A tryptophan, set in a loop between an arginine and an asparagine, is the most distinctive residue of this site. The target is an iron-sulfur cluster biosynthesis protein from Peptococcaceae, or possibly one domain of it, and the binder is a 92-residue minibinder. Every structure here is a computer model, and every effect on binding is predicted from those models rather than measured.

Target sequence: MNIHITPQAAAVIRRQGGQVILFEGRLTGCIAGNIPAPMMEVGRPRQTPDHYVLMKEEGVEVYLDKALLSYPGTAEFSVVPHRWNKESLSLNWKTEV

Starting binder: GSLKIQAIFFEYNEESGFPTLVFVDKKDNIHIDQLEKKYFKKEAKIYLKNLDKGAKNEIKFAKKIGYKTGSLDEVKKELKKHVNRILKLLDQ

Backbone model:
């Protein structure tokens, strides 16, 4: 999996402490079952650093879940406007280029 | 909205307390949006108000990725249960 952080997303993450976790989560709201997908949260892992590789991108520390290393495509951190918020942090997983 | 949405999922991490809106666009890209609790609740309430459409979209998406579903009524029940559970957790 390739990781890309836009300058605007990097700035948002830096204002929130400068760390983000990219981890293998599960879509539990899907009736098709627990589908694995990349997920993100601002902050550091609370436990088990052995599950993560630490990367530095655009002045941000990214804690990358080792399970995601084999994933295809690109995970892009960006800032998207929502109708109620101009600066929502978003992860877009593009499986095809 | 400029993105055409194929499916939408409401997720909540009980450890971090962060609600997440996940959606699949018509190009099969997956978007994971971290929203403030108040905006996530608004999206959830809109979804519940239009649950028939949401359930039909979920069934269509499940078939596309090779999964079987129950009836429309069963899917609506499960989706409503899931979203309402998250809304209750956010109100604590």
């Amino acid at each position: 999996m390739n990781i890309h952080i836009t300058p605007q997303a990097a700035a948002v993450i830096r204002r929130q402490g400068g760390q983000v976790i990219l981890f293998e989560g599960r879509l539990t709201g899907c009736i098709a079952g627990n589908i694995p997908a990349p997920m993100m949260e601002v902050g550091r892992p609370r436990q088990t650093p052995d599950h993560y590789v630490l990367m530095k991108e655009e002045g941000v520390e990214v804690y990358l879940d080792k399970a995601l290393l084999s994933y295809p495509g690109t995970a892009e951190f960006s800032v998207v406007p929502h109708r109620w918020n101009k600066e929502s942090l978003s992860l877009n997983w593009k499986t095809e280029v | 909205g400029s993105l055409k949405i194929q499916a939408i999922f409401f997720e909540y991490n009980e450890e971090s307390g962060f609600p997440t809106l996940v959606f699949v666009d018509k190009k099969d890209n997956i978007h994971i949006d971290q929203l403030e609790k108040k905006y996530f609740k608004k999206e959830a309430k809109i979804y519940l108000k239009n649950l028939d459409k949401g359930a039909k979209n979920e069934i269509k998406f499940a078939k596309k990725i090779g999964y079987k579903t129950g009836s429309l009524d069963e899917v609506k029940k499960e989706l409503k249960k899931h979203v309402n559970r998250i809304l209750k957790l956010l109100d604590q």

Each round changes the binder and compares the result with the parent sequence, the best design up to that point.

## Round 1

How would L79F change the binder's engagement with the target?

Prediction: It leaves engagement about the same. In the binder's second helix, L79 grazes target G29, and the larger phenylalanine settles against it. Elsewhere, binder Q34 gains contact with target M40 while binder E58 leaves target C30. The exchange brings no clear benefit, so leucine stays.

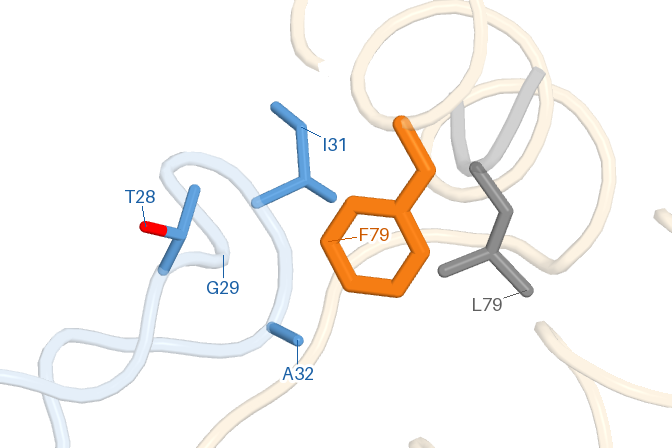
L79F near target T28, G29, I31 and A32, with the old side chain gray, the new one orange and target residues blue. These views use one predicted model apiece and draw its polar contacts as dashes; the discussion ignores those that don't recur across predictions.

## Round 2

Which direction does predicted binding move with D28E?

Prediction: Nowhere; it stays roughly flat. D28, in the binder's third strand, only brushes target T95. Glutamate keeps the charge and adds length but finds no steady partner, and binder E58 slips off target C30. The parent sequence stands.

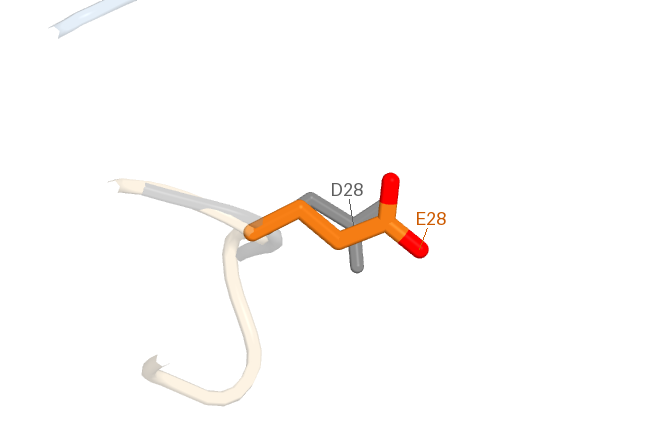
D28E, with no target residue close enough to be drawn.

## Round 3

Is E11P harmful or helpful?

Prediction: Harmful, apparently. From the binder's first strand, E11 lies against target L27 and T28, hydrogen bonding to both the side chain and backbone of T28. Proline trades these for contact with target M39. It has no polar side chain and suits strands poorly, either of which could outweigh a new bond from binder H31 to target N92. Glutamate stays.

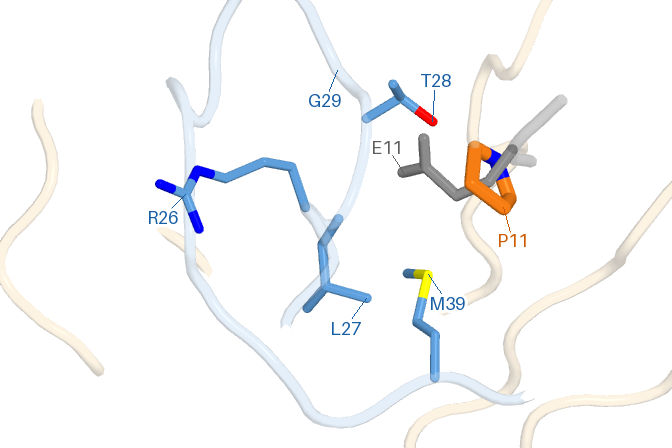
E11P beside target R26, L27, T28, G29 and M39.

## Round 4

Is H31F+E36N expected to be affinity-enhancing or affinity-reducing?

Prediction: Expected to be reducing. Binder position 31, in the third strand, rests against target N92 with either ring, and loop position 36 has no steady contact before or after. Binder Q34 and E43 even gain hydrogen bonds, to target V42 and H82 respectively. The contacts do not explain the decline, and both changes are dropped.

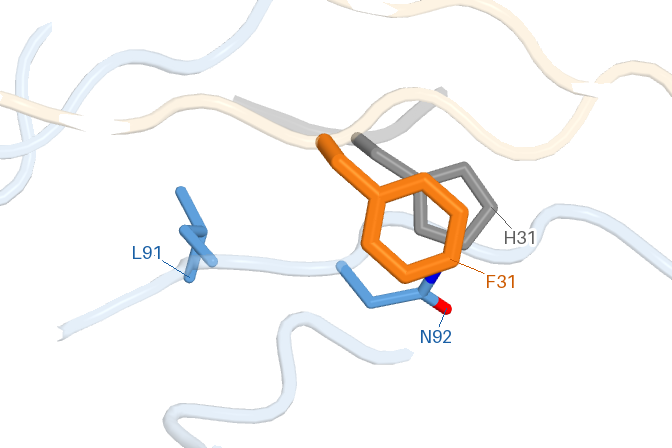
H31F next to target L91 and N92.

## Round 5

How would V22Y+Y39M change the binder's engagement with the target?

Prediction: It weakens engagement. In the parent sequence, V22 of the second strand meets target L27 and M39, while Y39 of the first helix meets target W84 and N85. The variant cannot be placed reliably on the target, so its contacts are unknown. Tyrosine may be too bulky for valine's space, but neither change is isolated, and neither is kept.

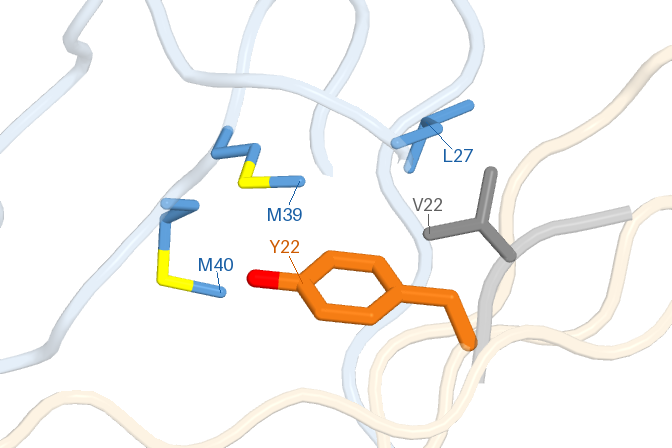
V22Y among target L27, M39 and M40.

## Round 6

Which direction does predicted binding move with V24I?

Prediction: Upward. Neither side chain at this second-strand position touches the target steadily, and the only contact difference is that binder E58 leaves target C30. That does not explain the gain, though the extra methyl group might fill space within the binder. V24I joins the parent sequence.

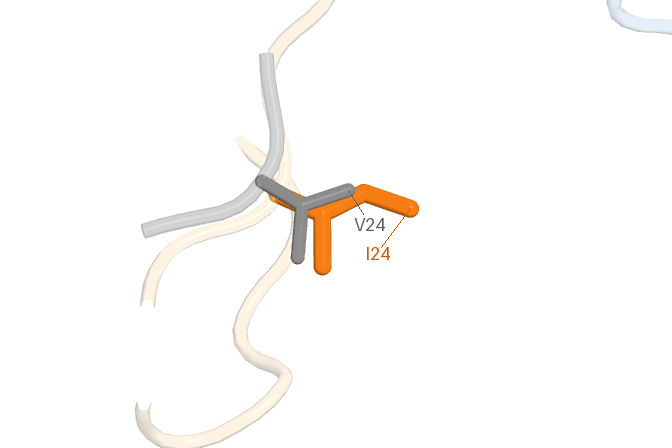
V24I, with no target residue near enough to show.

## Round 7

Is F18N+Q34L harmful or helpful?

Prediction: Helpful, apparently. F18, in the binder's second strand, has no steady contact in the current parent sequence, whereas asparagine hydrogen bonds to target E41, an amide suiting a carboxylate. In the third strand, leucine keeps Q34's contact with target M40 and its backbone pairing with target L89, while offering the methionine a more hydrophobic neighbor. Either change could contribute, and both carry forward.

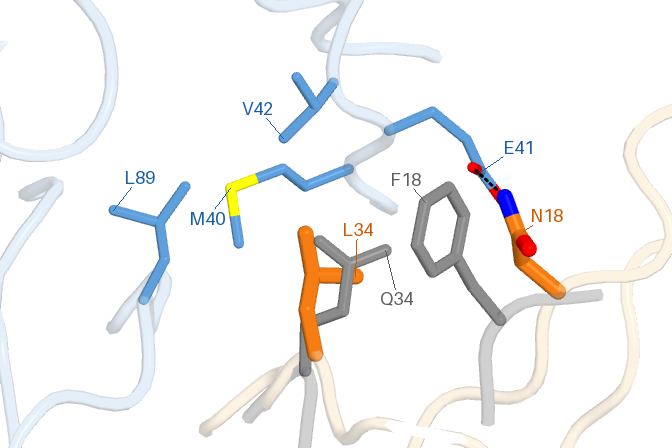
Q34L and F18N with target M40, E41, V42 and L89.

## Round 8

Is E36S expected to be affinity-enhancing or affinity-reducing?

Prediction: Expected to be reducing. Neither glutamate nor serine in this binder loop holds a steady target contact, so the contacts offer no explanation. Asparagine here was also part of a weaker design in round 4, suggesting that glutamate's length or charge matters. E36 stays.

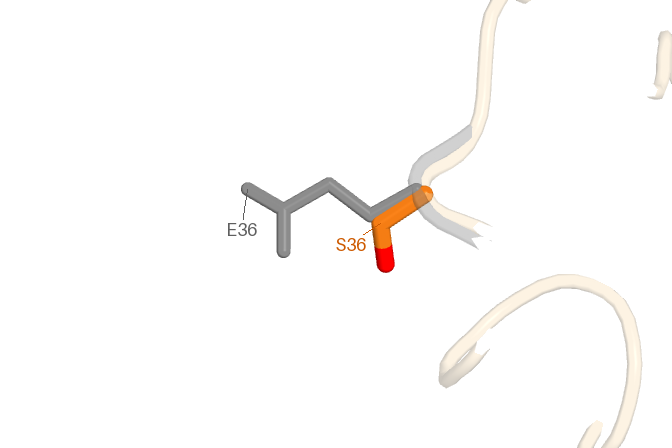
E36S, with no target residue within drawing range.

## Round 9

How would E11N+I65H change the binder's engagement with the target?

Prediction: It weakens engagement greatly. Asparagine at binder position 11 still bonds to target T28 and adds the backbone of target R26. However, it gives up glutamate's packing against target L27, T28 and M39 and its bond to the target G29 backbone. In the first helix, histidine loses I65's light touch on target A32 and I35.

Binder F61 and L79 also part from target C30 and I31, and new contacts elsewhere do not compensate. Lost packing is a plausible cause, though the blame cannot be divided. Both changes are dropped.

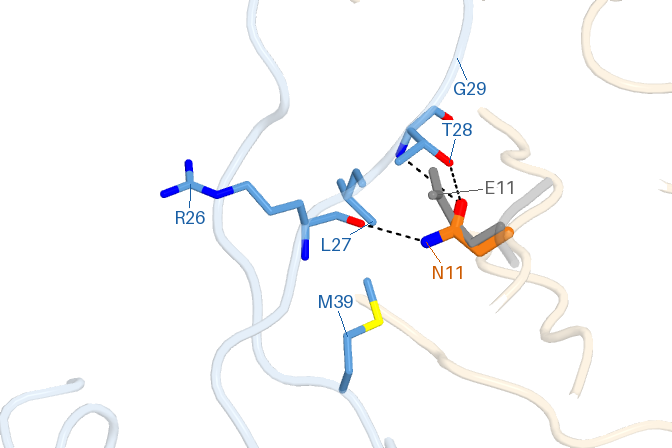
E11N beside target R26, L27, T28, G29 and M39.

## Round 10

Which direction does predicted binding move with E15K?

Prediction: Nowhere; it stays about level. This binder loop position only skims target R46 with either charge, probably too loosely for the reversal to matter. Binder A62 gains target I31 as binder F61 loses target C30. The parent sequence is retained.

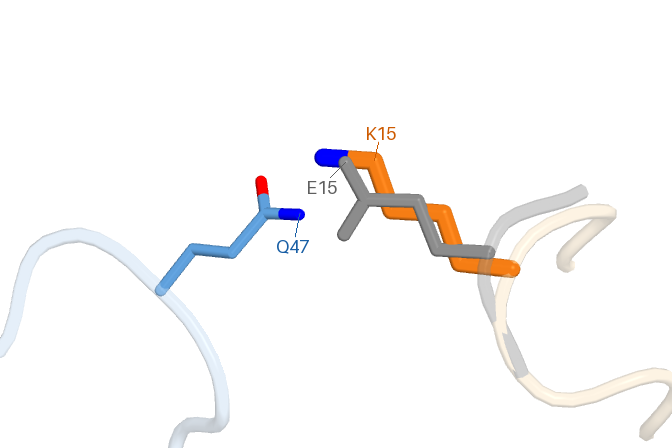
E15K near target Q47.

## Round 11

Is I30F+A62Y harmful or helpful?

Prediction: Helpful, apparently. Binder I30, in the third strand, pairs its backbone with target W93 and leans on that residue. Phenylalanine keeps both interactions and also reaches target L27, A37 and T95. In the first helix, A62 hardly reaches target A32, while tyrosine lies against target C30, A32 and I35 and hydrogen bonds to the target G33 backbone.

Nearby contacts rearrange, with binder F61 gaining target I35 and binder E11 losing its bond to target G29. Both rings seem to fill available, largely nonpolar space, but their separate contributions are unknown. Both enter the parent sequence.

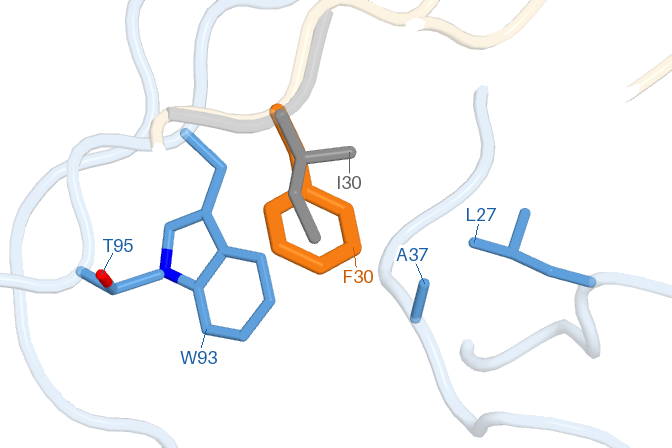
I30F among target L27, A37, W93 and T95.

## Round 12

Is Y39E expected to be affinity-enhancing or affinity-reducing?

Prediction: Expected to be neither. From the binder's first helix, glutamate touches target W84 and K86 as tyrosine does, so a ring seems unnecessary here. Elsewhere, binder Y67 gains a bond to the target N34 backbone while binder Y62 loses its bond to target G33. Tyrosine stays.

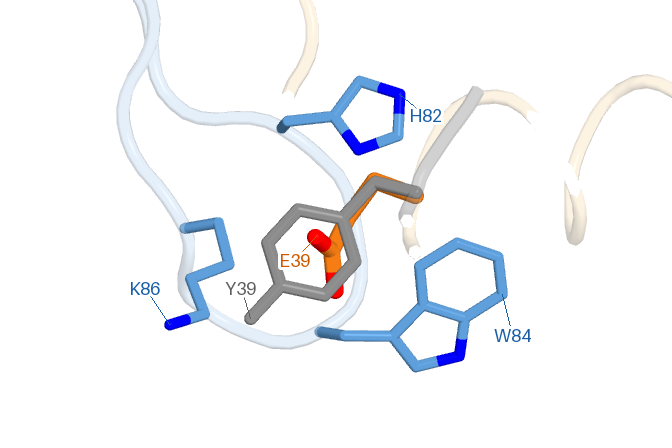
Y39E by target H82, W84 and K86.

## Round 13

How would Y39L+T69S change the binder's engagement with the target?

Prediction: It leaves engagement essentially unchanged. Leucine at binder position 39 also maintains contact with target W84 and K86. In a binder loop, T69 rests on target C30, while serine, a methyl group smaller, only grazes target C30 and A32. The tolerance at position 39 makes V22Y the likelier culprit in round 5. Neither change is adopted.

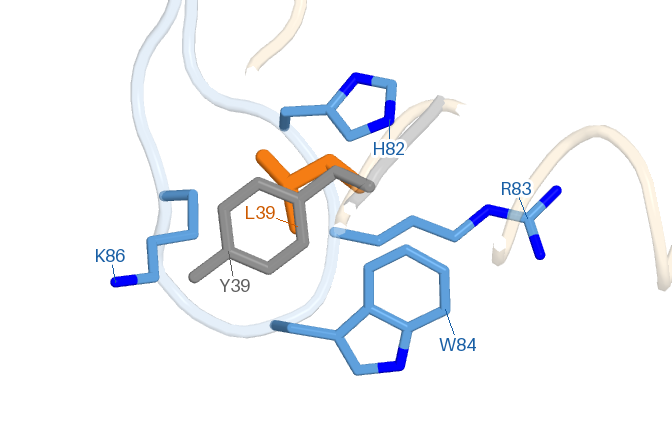
Y39L by target H82, R83, W84 and K86.

## Round 14

Which direction does predicted binding move with Y67M?

Prediction: Nowhere; it stays nearly flat. Binder loop residue Y67 brushes target N34, and flexible methionine settles against target G33 instead. Binder F30 and E58 lose contact with target T95 and G29 respectively, perhaps offsetting that gain. Y67 remains.

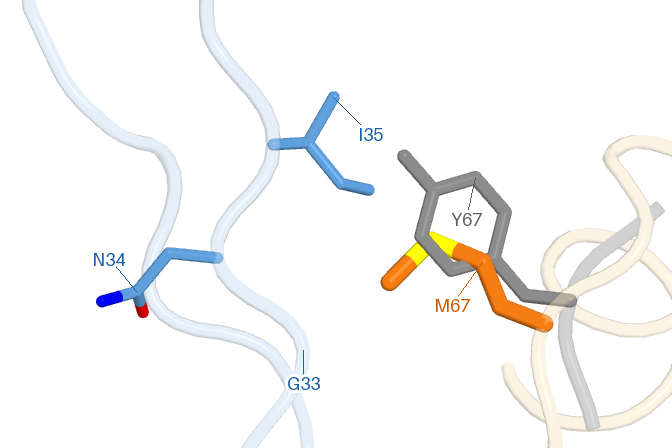
Y67M alongside target G33, N34 and I35.

## Round 15

Is K42M harmful or helpful?

Prediction: Neither, apparently. Lysine and methionine both lie against target W84 from the binder's first helix. Each offers the ring a long, unbranched chain, which suggests that the charge adds little. The parent sequence keeps lysine.

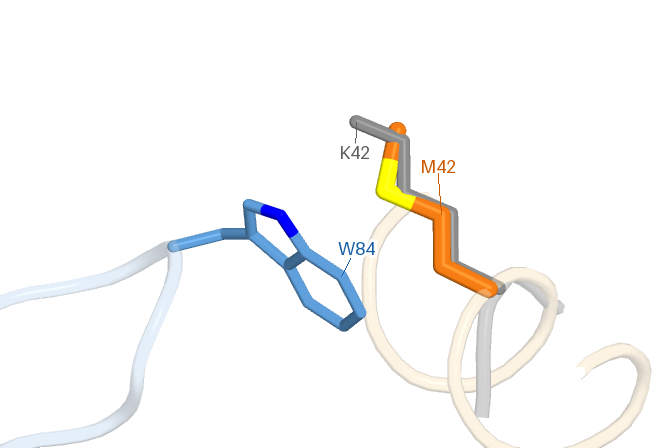
K42M next to target W84.

## Round 16

Is L34Y+K42I expected to be affinity-enhancing or affinity-reducing?

Prediction: Expected to be reducing. Tyrosine at binder position 34 preserves the contact with target M40 and the pairing with target L89, and adds a bond to the M40 backbone. Isoleucine at 42 still touches target W84, but binder I46 no longer does. Tyrosine's bulk or isoleucine's branching may disturb the fit; the pair cannot show which. Both are discarded.

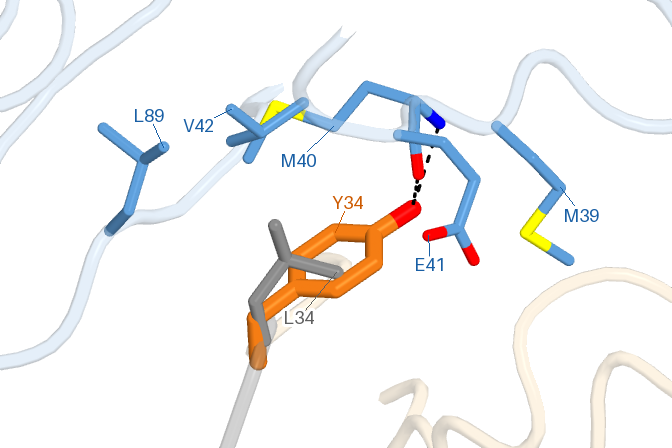
L34Y with target M39, M40, E41, V42 and L89.

## Round 17

How would H31V change the binder's engagement with the target?

Prediction: It leaves engagement much as it is. Binder H31 hydrogen bonds to target N92, whereas valine only skims target S90, L91 and N92. Binder E43 loses its salt bridge to target R83, and binder L34 and L35 lose some packing. New bonds from binder N29 and Y62 to the backbones of target T95 and G29 may compensate, as may valine's preference for strands. H31 stays.

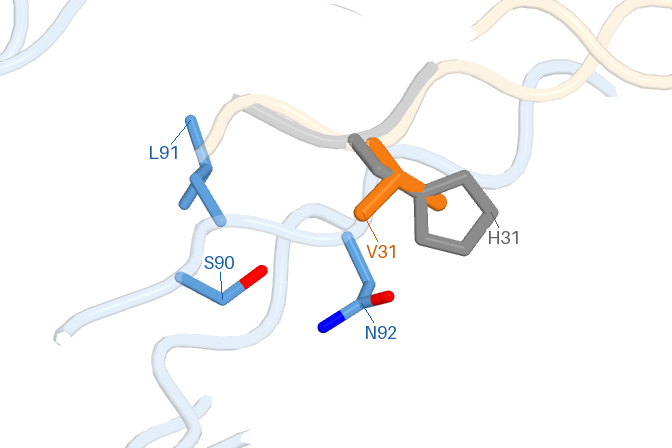
H31V across from target S90, L91 and N92.

## Round 18

Which direction does predicted binding move with D33Y?

Prediction: Upward. In the binder's third strand, D33 hydrogen bonds to target S90. Tyrosine gives up that bond and spreads across target V80, P81, W84 and S90, a mostly nonpolar patch that plausibly suits a ring better than a small charged group.

Binder L21 and F23 also come against target W84, and binder N29 bonds to the target T95 backbone. Binder K42 leaves target W84, while binder I32 and L35 lose target M39 and H82. As the sole change, D33Y earns the credit and carries forward.

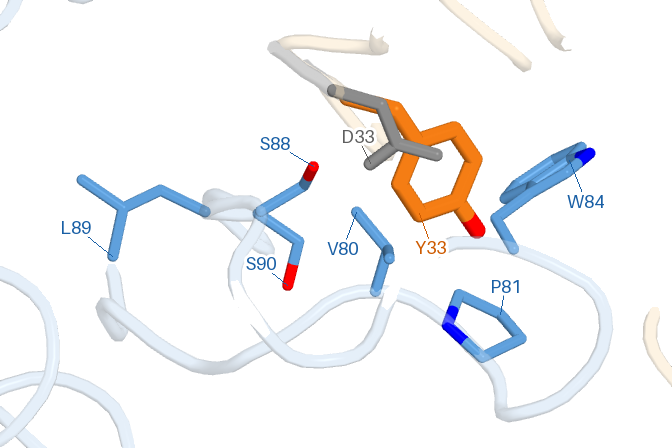
D33Y among target V80, P81, W84, S88, L89 and S90.

## Round 19

Is T20A+E36I harmful or helpful?

Prediction: Very harmful, apparently. Binder T20, in the second strand, touches target M39, and alanine falls short. In this parent sequence, binder E36 lies against target N85 and hydrogen bonds to it, whereas isoleucine does neither. Binder L21 and F23 also leave target W84, and binder F9 leaves target I35, despite some new packing along the third strand. Either change could contribute, although every replacement of E36 has accompanied a predicted decline. Neither is kept.

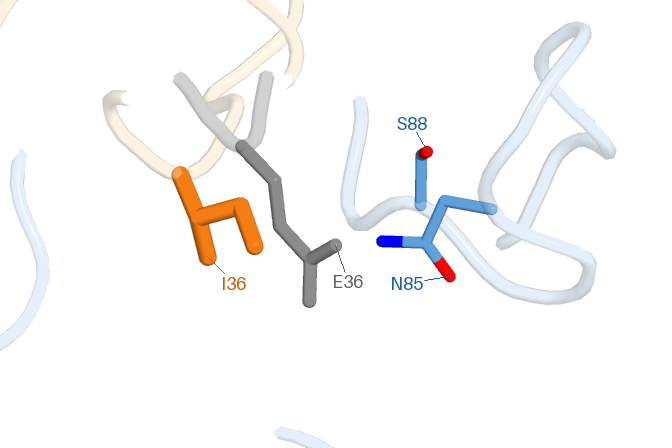
E36I near target N85 and S88.

## The resulting binder

The best design overall comes from round 18 and carries F18N+V24I+I30F+D33Y+Q34L+A62Y. It is predicted to bind far better than the starting binder, and its interface is modelled with confidence.

Final sequence: GSLKIQAIFFEYNEESGNPTLVFIDKKDNFHIYLLEKKYFKKEAKIYLKNLDKGAKNEIKFYKKIGYKTGSLDEVKKELKKHVNRILKLLDQ

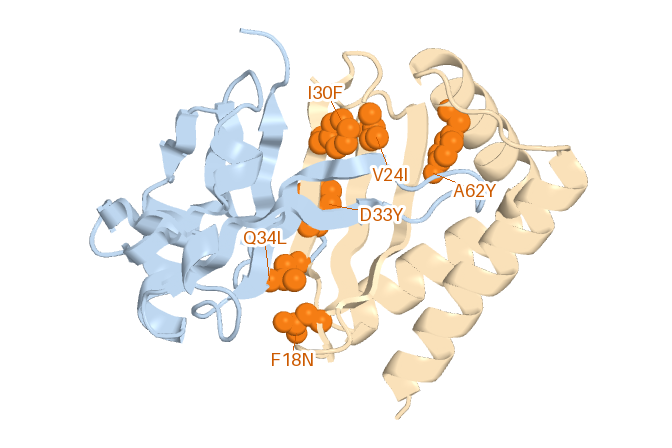
The final complex, with the target pale blue, the binder pale orange and side chains that differ from the start shown as orange spheres.

## What this target wants

The predictions favor a binder strand whose backbone, at positions 30, 32 and 34, pairs with target W93, L91 and L89. Around this pairing they favor aromatic side chains that reach nonpolar surface. The clearest case is binder Y33 against target V80, P81 and W84. Binder F30 near target L27 and W93, and binder Y62 over the target's C30 to I35 stretch, are supported as a pair.

The favored polar contacts are binder E11 at target T28, binder E36 at target N85, and binder N18 at target E41, the last supported together with binder L34 against target M40. Isoleucine is preferred to valine at binder position 24, for reasons the contacts do not reveal. Binder positions 15, 28, 39, 67 and 79 tolerate alternatives, as do 31 with valine and 42 with methionine.

The predictions argue against replacing binder E11 or E36. With less certainty, since each comes from a paired change, they also discourage tyrosine at binder positions 22 and 34, alanine at 20, phenylalanine at 31, isoleucine at 42 and histidine at 65.